This site on a Bacteroidota acylphosphatase asks a binder to cover a partly hydrophobic helical surface while also accommodating the acidic and basic side chains around it. Covering nonpolar atoms is generally favorable, but taking water away from a charge is costly unless a partner replaces it.

Target sequence: MVCYQIRVVGKVQGVFYRASTKTVADELGVKGWVKNELDGSVLIEAEGTKDKLIDLMAWCKKGPLHAKVDSIERTEVDLKHHNVFLIRH

Starting nanobody (VHH): QVQLVESGGALVQPGGSLRLSCAASGFIVRFAEMRWYRQAPGKEREWVAGIEIVTGDTKYEDSVKGRFTISRDDARNTVYLQMNSLKPEDTAVYYCAKVLYDNGEIDKVYWGQGTQVTVSS

Backbone model:
């Protein structure tokens, strides 16, 4: 079990990125949250097995149909023991 | 735990068809880089076909283009390889693979046990 914070930079707000991320995370069994940042990026905190988080990040690089992802930065953080995956506002 | 189980391999005549299946467990094929490889006797294992995550775009090795089709069934968590117009040179053990990329490099490859395809008259 690991926990990553993933910052997604690009045209990623207003394109259903957060809703799509929650759908994918729920299907993968990844816990945590996703939120829009004031700078136009999307921030994700994702907790699960490394394989599942790699699968999630592979999806994040593409995003939903109208997203244009320029870059992804990940940082490993301490485990938080998330029980659900939420959209935060 | 990742498991991949190939099936559908058989002995067929040249010009025949086979459909290989790869049943996956421990992960979701829709979110994975899935590929077929094959290994003929005395040769290195070689890539045959791949299906890209998200888009579902397919790619093929030149010698199988137009004859082989990779697909997936998300509801059954299964990847297929439809092989038409089979030739003796297609004789090999066929392997399904999940490829994990991390930082642009291959981190791990998960293999099935393989299924034998033999094309001979």
């Amino acid at each position: 079990m690991v926990c990553y914070q993933i910052r997604v930079v690009g045209k990623v707000q207003g394109v259903f990125y957060r809703a799509s991320t929650k759908t994918v995370a729920d299907e993968l069994g990844v816990k945590g949250w996703v939120k829009n940042e004031l700078d136009g990026s999307v921030l994700i905190e994702a907790e699960g097995t490394k394989d599942k988080l790699i699968d999630l990040m592979a999806w994040c690089k593409k995003g939903p149909l109208h997203a244009k992802v320029d870059s992804i930065e990940r940082t490993e953080v301490d485990l938080k023991h998330h029980n659900v995956f939420l959209i935060r506002h | 735990q990742v498991q991949l189980v190939e099936s559908g391999g058989a002995l067929v005549q040249p010009g025949g068809s086979l459909r290989l299946s790869c049943a996956a467990s421990g992960f979701i094929v829709r979110f994975a880089e899935m590929r077929w490889y094959r290994q003929a006797p005395g040769k290195e294992r070689e890539w045959v076909a791949g299906i890209e995550i998200v888009t579902g775009d397919t790619k093929y090795e030149d010698s199988v283009k137009g004859r082989f089709t990779i697909s997936r069934d998300d509801a059954r968590n299964t990847v297929y390889l439809q092989m038409n117009s089979l030739k003796p040179e297609d004789t090999a053990v066929y392997y399904c693979a999940k490829v994990l990329y991390d930082n642009g490099e291959i981190d791990k490859v998960y293999w099935g046990q393989g299924t034998q395809v033999t094309v001979s008259s």

All structures and binding changes described here were predicted by a computational model, not observed in experiments. Numbering is sequential along each chain rather than by an antibody scheme, and residues belong to the binder unless marked as the target's.

At the start, Ile28 and Phe31 in CDR1 lay against target Glu27 and Leu28, Phe31 also reached target Val24, and Arg30 paired with target Glu27. In CDR2, Ile53 met target Ala58, and Val54 met target Trp59 and Lys62. In CDR3, Lys98 formed a salt bridge with target Asp55, and Asp102 with target Lys50 and Arg74. Leu100 rested on target Asp51 and Ile54, and Tyr110 hydrogen-bonded to target Asp51.

## Round 1

Proline in place of Glu52, leucine in place of Ile53, isoleucine in place of Leu100 and arginine in place of Lys108 were predicted to be deleterious. The variant could not be placed reliably on the target, so its contacts offered no explanation. Proline may have constrained CDR2, or altered branching at 53 and 100 may have spoiled their fit. The start remained the parent sequence.

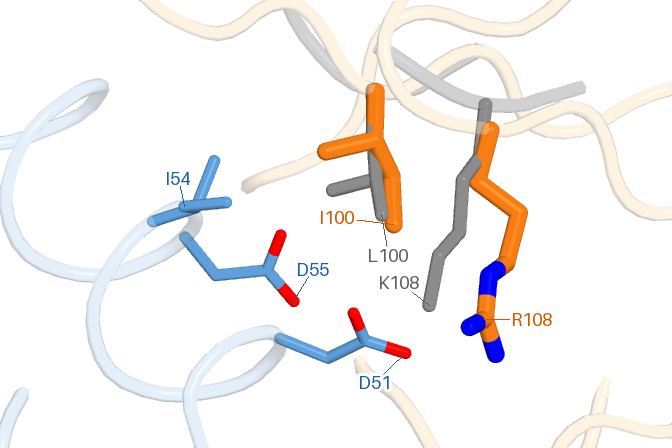
Isoleucine at 100 and arginine at 108 with target Asp51, Ile54 and Asp55 (old side chains gray, new ones orange, target residues blue). The close-ups each come from a single predicted structure, whose polar contacts are dashed; the text goes by what most predictions agree on, which may be fewer bonds.

## Round 2

Tyrosine in place of Phe31, alanine in place of Glu33 and arginine in place of Glu52 were predicted to be neutral. Tyr31 kept phenylalanine's contacts, reached target Trp59 and hydrogen-bonded to target Glu27. Neither Ala33 nor Arg52 engaged the target, and Ile53 lost its contact with target Ala58. These effects may have cancelled, and nothing was carried forward.

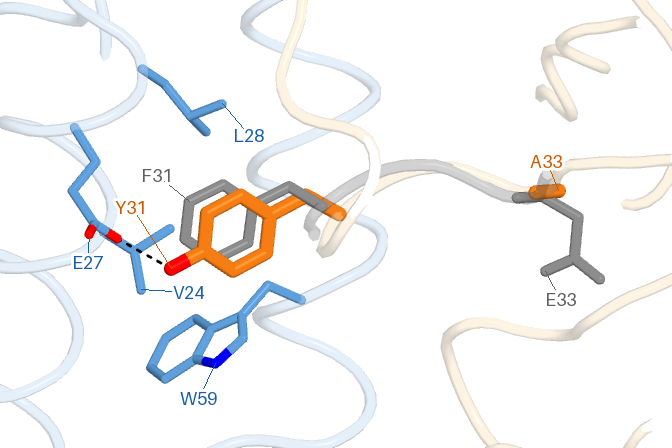
Tyrosine at 31 and alanine at 33 with target Val24, Glu27, Leu28 and Trp59.

## Round 3

Tyrosine in place of Phe31, aspartate in place of Glu52, glycine in place of Val54 and isoleucine in place of Leu100 gave no clear predicted gain or loss, leaving the parent sequence as it was. Tyr31 again bonded to target Glu27. However, glycine gave up valine's contacts with target Trp59 and Lys62, and both residue 100 and Asp102 came off target Ile54, possibly offsetting any benefit.

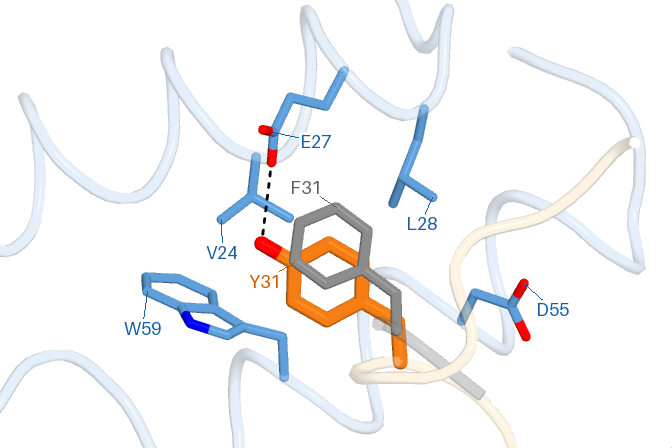
Tyrosine at 31 with target Val24, Glu27, Leu28, Asp55 and Trp59.

## Round 4

Lysine in place of Phe27, tyrosine in place of Ile28, aspartate in place of Glu52 and histidine in place of Leu100 brought a large predicted loss. No dependable binding geometry emerged. Phe27 and Glu52 had only grazed the target, so suspicion fell more on the rings replacing aliphatic contacts at 28 and 100.

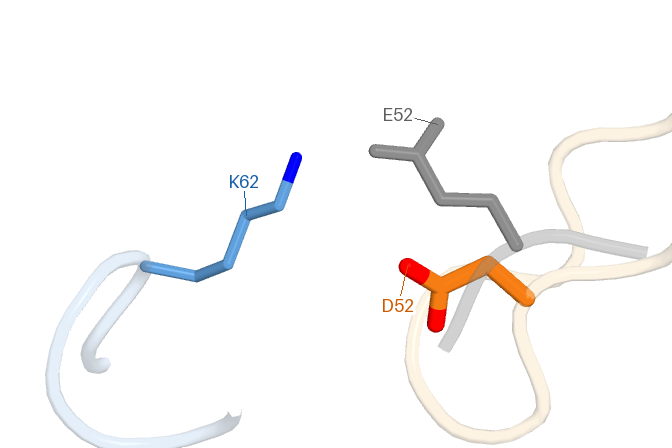
Aspartate at 52 with target Lys62, the variant overlaid on the parent's pose.

## Round 5

Tyrosine in place of Phe31, alanine in place of Ile53, aspartate in place of Gly104 and serine in place of Lys108 produced a large predicted gain, and all four entered the parent sequence.

Tyr31 lay against target Val24, Leu28 and Trp59 and hydrogen-bonded to target Glu27. A ring tipped with a hydroxyl suits such a nonpolar patch with an acidic edge. Ala53 only brushed target Ala58, while nearby Thr55 gained contact with target Lys62. Positions 104 and 108 in CDR3 had no stable contacts before or after, though their more negative charge might have suited target Lys50 and Arg74 at a distance. Tyrosine had also appeared in two neutral variants, so the credit belonged to the combination.

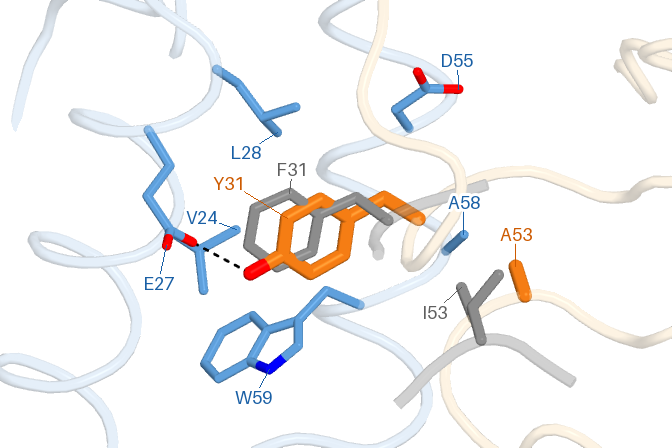
Tyrosine at 31 and alanine at 53 with target Val24, Glu27, Leu28, Ala58 and Trp59.

## Round 6

Methionine in place of Tyr31, tyrosine in place of Val54 and lysine in place of Leu100 were predicted to be strongly deleterious. The modelled complex was too uncertain to interpret. Plausible costs included losing the ring and hydroxyl at 31, crowding target Trp59 and putting a charge beside target Ile54.

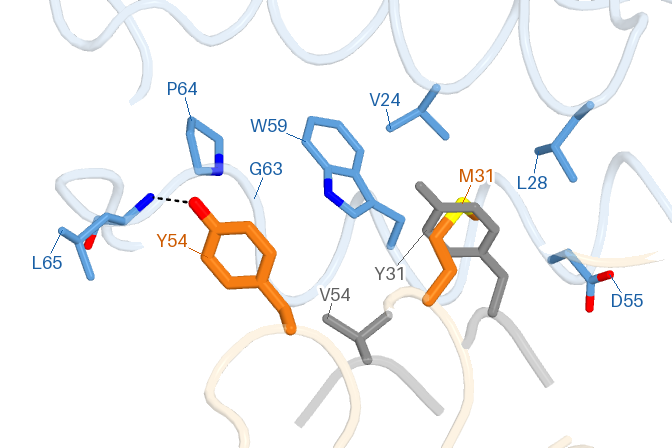
Methionine at 31 and tyrosine at 54 with target Val24, Leu28, Trp59 and Pro64.

## Round 7

With methionine in place of Tyr31, tyrosine in place of Ala32, phenylalanine in place of Val54 and glutamate in place of Asp102, the predicted loss was large. Again the binder's position was unresolved. Methionine could not reproduce tyrosine's hydrogen bond, and the longer acid at 102 may have fitted target Lys50 and Arg74 poorly.

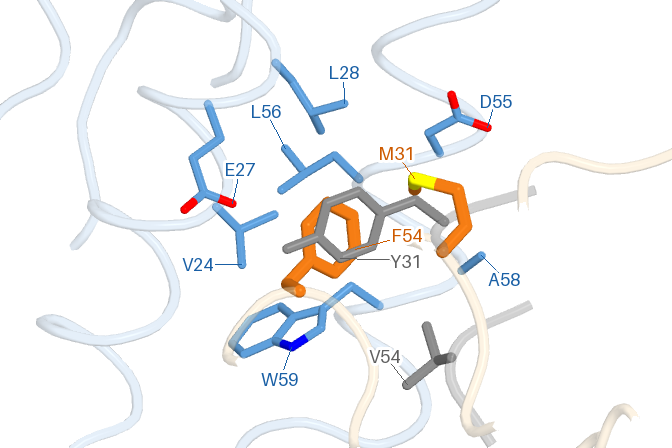
Methionine at 31 and phenylalanine at 54 with target Val24, Glu27, Leu28 and Trp59.

## Round 8

Phenylalanine in place of both Tyr31 and Val54, glycine in place of Asn103 and asparagine in place of Asp107 led to a large predicted loss. In the parent sequence, Asp107 had paired with target Lys50. Removing that charge and the hydroxyl at 31 could both have mattered, although no trustworthy pose supported this. Every variant with a ring at 54 had also lost Tyr31, so those effects could not be separated.

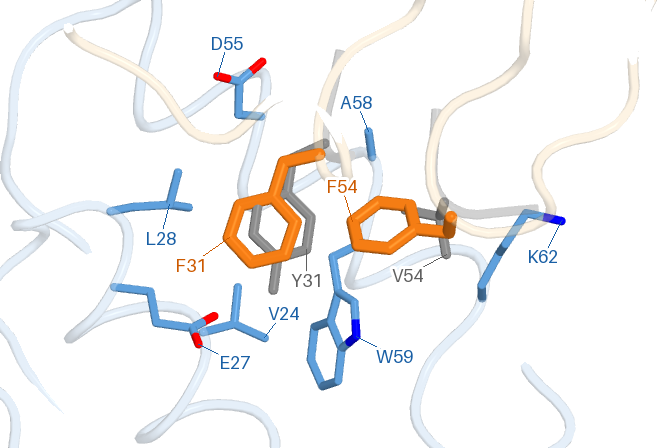
Phenylalanines at 31 and 54 with target Val24, Glu27, Leu28, Trp59 and Lys62.

## Round 9

Leucine in place of Tyr101, glutamate in place of Asp107 and glycine in place of Ser108 were predicted to be beneficial, and this CDR3 variant became the parent sequence.

The contacts did not explain the gain. Glu107 kept the salt bridge to target Lys50, residue 101 still only skimmed target Ile54, and residue 108 still had no steady partner. Thr55 even lost contact with target Lys62, as did Leu100 with target Ile54. A more comfortable loop conformation was one possibility.

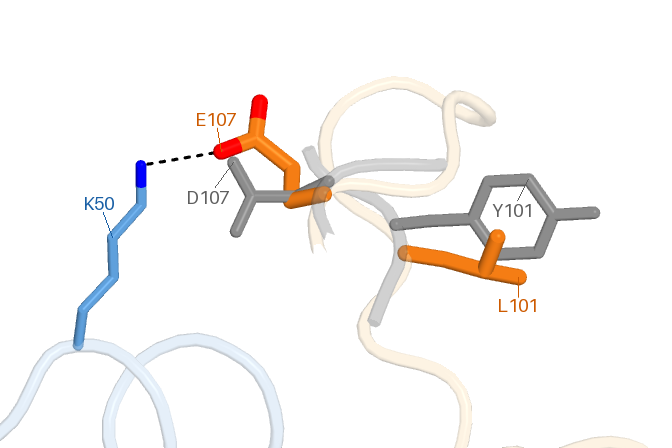
Glutamate at 107 and leucine at 101 with target Lys50.

## Round 10

Tyrosine in place of Phe27, valine in place of both Ile28 and Tyr31, and tryptophan in place of Tyr110 gave a predicted loss. Val31 no longer reached target Val24, Asp55 or Trp59, and the hydrogen bonds from 31 and 110 disappeared. The binder shifted, with Tyr27 bonding to target Asp55 and Glu52 pairing with target Lys62, while Asp102 and Glu107 both released target Lys50. The new contacts apparently did not repay those given up.

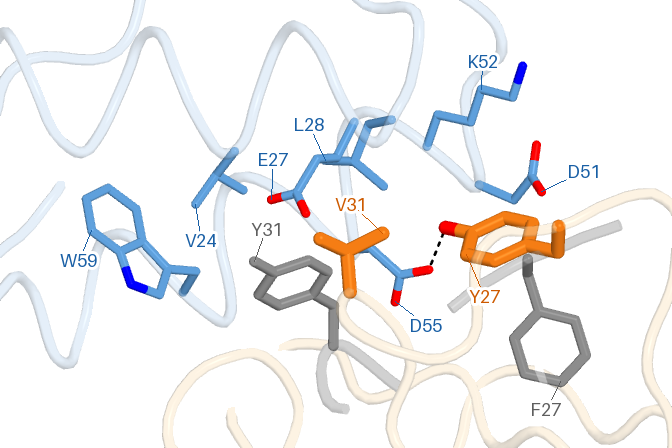
Valine at 31 and tyrosine at 27 with target Glu27, Leu28, Lys52, Asp55 and Trp59.

## Round 11

Phenylalanine in place of Ile28, lysine in place of both Arg30 and Leu101, and glycine in place of Tyr110 were predicted to be highly deleterious. Phe28 preserved the contact with target Glu27, and positions 30 and 101 touched little in either design, Arg30 having already lost its starting salt bridge. Glycine erased both the hydrogen bond and the packing against target Asp51, making it the likeliest cause despite a new backbone bond from Gly26 to target Lys52.

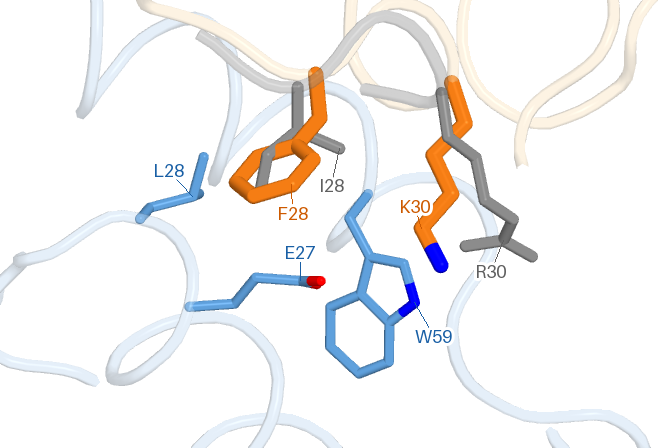
Phenylalanine at 28 and lysine at 30 with target Glu27, Leu28 and Trp59.

## Round 12

Threonine in place of Ile28, isoleucine in place of Leu100 and tyrosine in place of Leu101 resulted in a large predicted loss. With no reliable pose, the cause stayed open. Threonine offered target Glu27 less surface, and branching nearer the backbone at 100 may have disturbed the fit against target Asp51.

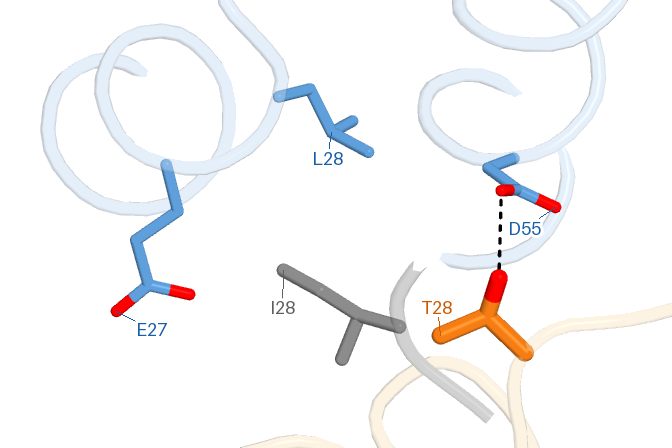
Threonine at 28 with target Glu27, Leu28 and Asp55.

## Round 13

For threonine in place of both Ile28 and Leu101, plus glycine in place of Asn103, the predicted loss was again large. Thr28 scarcely reached target Glu27, and residue 103 lost its faint contact with target Arg74. Asp102, though unchanged, lost its salt bridge to target Lys50, suggesting that its two neighbors had helped to position it.

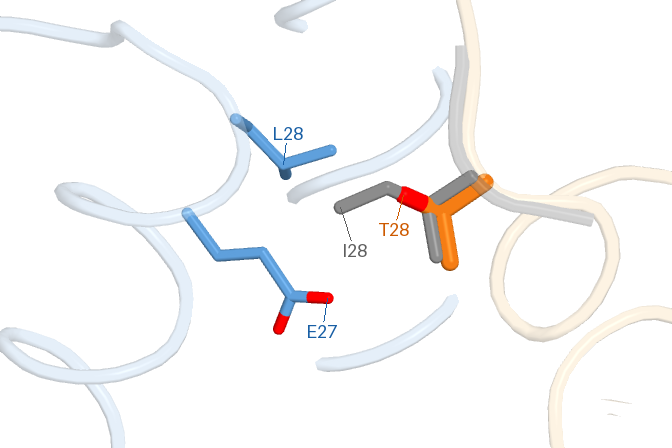
Threonine at 28 with target Glu27 and Leu28.

## Round 14

Leucine in place of Ile28, phenylalanine in place of Leu101 and threonine in place of Asp102 were predicted to be strongly deleterious. Contacts at 28 and 101 stayed much the same, pointing toward 102. Uncharged threonine settled against target Ile54 but could not replace the salt bridges to target Lys50 and Arg74.

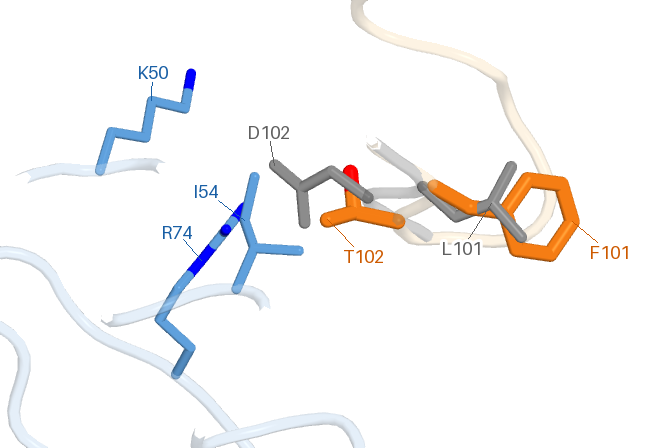
Threonine at 102 and phenylalanine at 101 with target Lys50, Ile54 and Arg74.

## Round 15

Alanine in place of Val54, proline in place of Lys98 and aspartate in place of Glu107 carried a large predicted loss. The complex could not be modelled with confidence. Proline removed the charge that had paired with target Asp55 and may have distorted the base of CDR3, while alanine had less bulk to offer target Trp59 and Lys62.

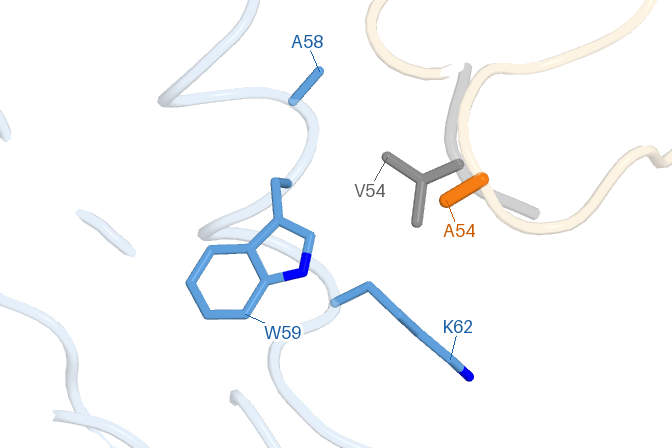
Alanine at 54 with target Ala58, Trp59 and Lys62, the variant overlaid on the parent's pose.

## Round 16

Arginine in place of Ile28, histidine in place of Leu100 and glutamate in place of Asp102 were predicted to be severely deleterious. Arg28 gained a salt bridge with target Glu27, and His100 met target Ile54 instead of Asp51. Yet Glu102 found no stable partner, and Glu107 lost target Lys50. Keeping the charge at 102 seemed insufficient without the geometry to use it.

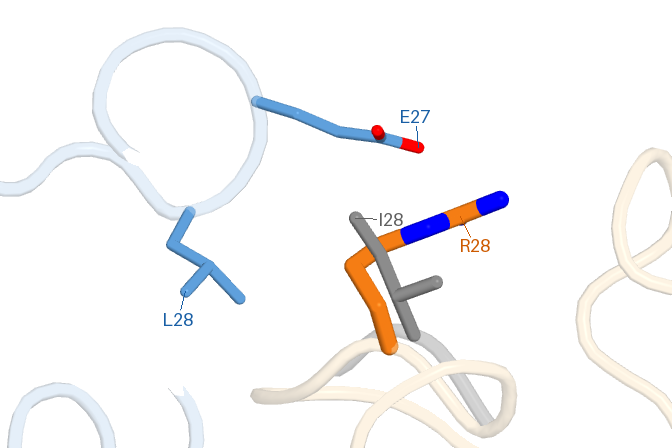
Arginine at 28 with target Glu27 and Leu28.

## Round 17

Isoleucine in place of Leu101, glycine in place of Asp104 and arginine in place of Glu107 yielded a predicted loss. Positions 101 and 104 remained marginal to the interface. Arg107 put a positive charge against target Lys50, where a salt bridge had been, and Asp102 also lost that lysine. Repulsion was the simplest reading.

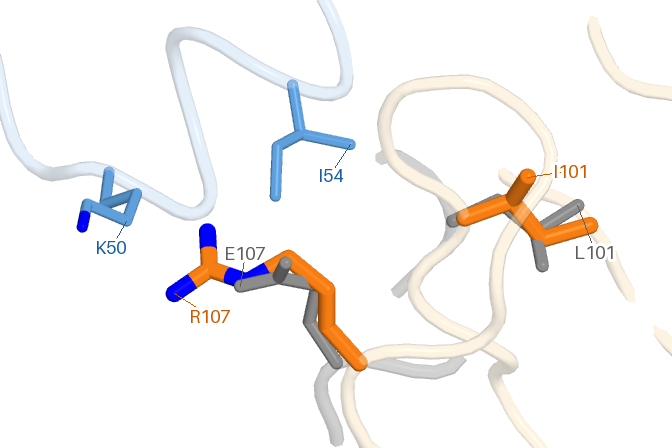
Arginine at 107 and isoleucine at 101 with target Lys50 and Ile54.

## The resulting design and the site's preferences

The best design overall came from round 9, with a confidently modelled interface and a large predicted gain over the start. It differed from the start by Tyr31, Ala53, Leu101, Asp104, Glu107 and Gly108.

Final sequence: QVQLVESGGALVQPGGSLRLSCAASGFIVRYAEMRWYRQAPGKEREWVAGIEAVTGDTKYEDSVKGRFTISRDDARNTVYLQMNSLKPEDTAVYYCAKVLLDNDEIEGVYWGQGTQVTVSS

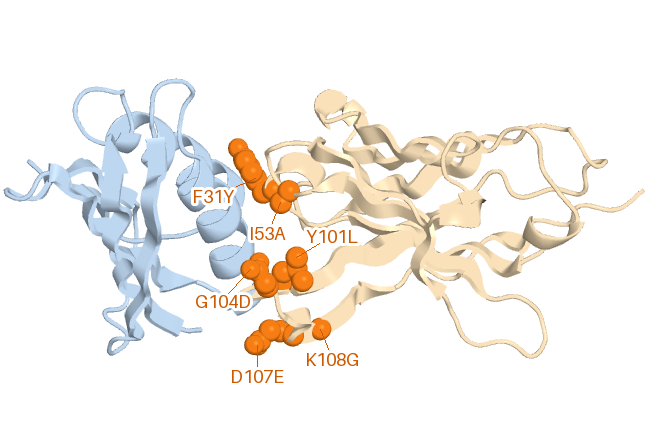
The whole final complex, target pale blue and binder pale orange, with side chains that differ from the start as orange spheres.

The predictions favor tyrosine at 31, covering target Val24, Leu28 and Trp59 while bonding to target Glu27. They also favor aliphatic side chains at three supporting positions: Ile28 against target Glu27, Val54 against target Trp59 and Lys62, and Leu100 against target Asp51.

In CDR3, they favor well-placed polar partners: Lys98 for target Asp55, Tyr110 for target Asp51, the short acid Asp102 for target Lys50 and Arg74, and a second acid at 107 for that same lysine.

They disfavor variants with a nonaromatic residue at 31, a ring at 54, proline at 98, a neutral or longer side chain at 102, a positive charge at 107, or no tyrosine at 110. Because the changes always came in groups, each preference is an inference. The most consistent warning concerns target Lys50: every variant whose model showed a broken salt bridge there had a predicted loss, even when it gained a salt bridge elsewhere.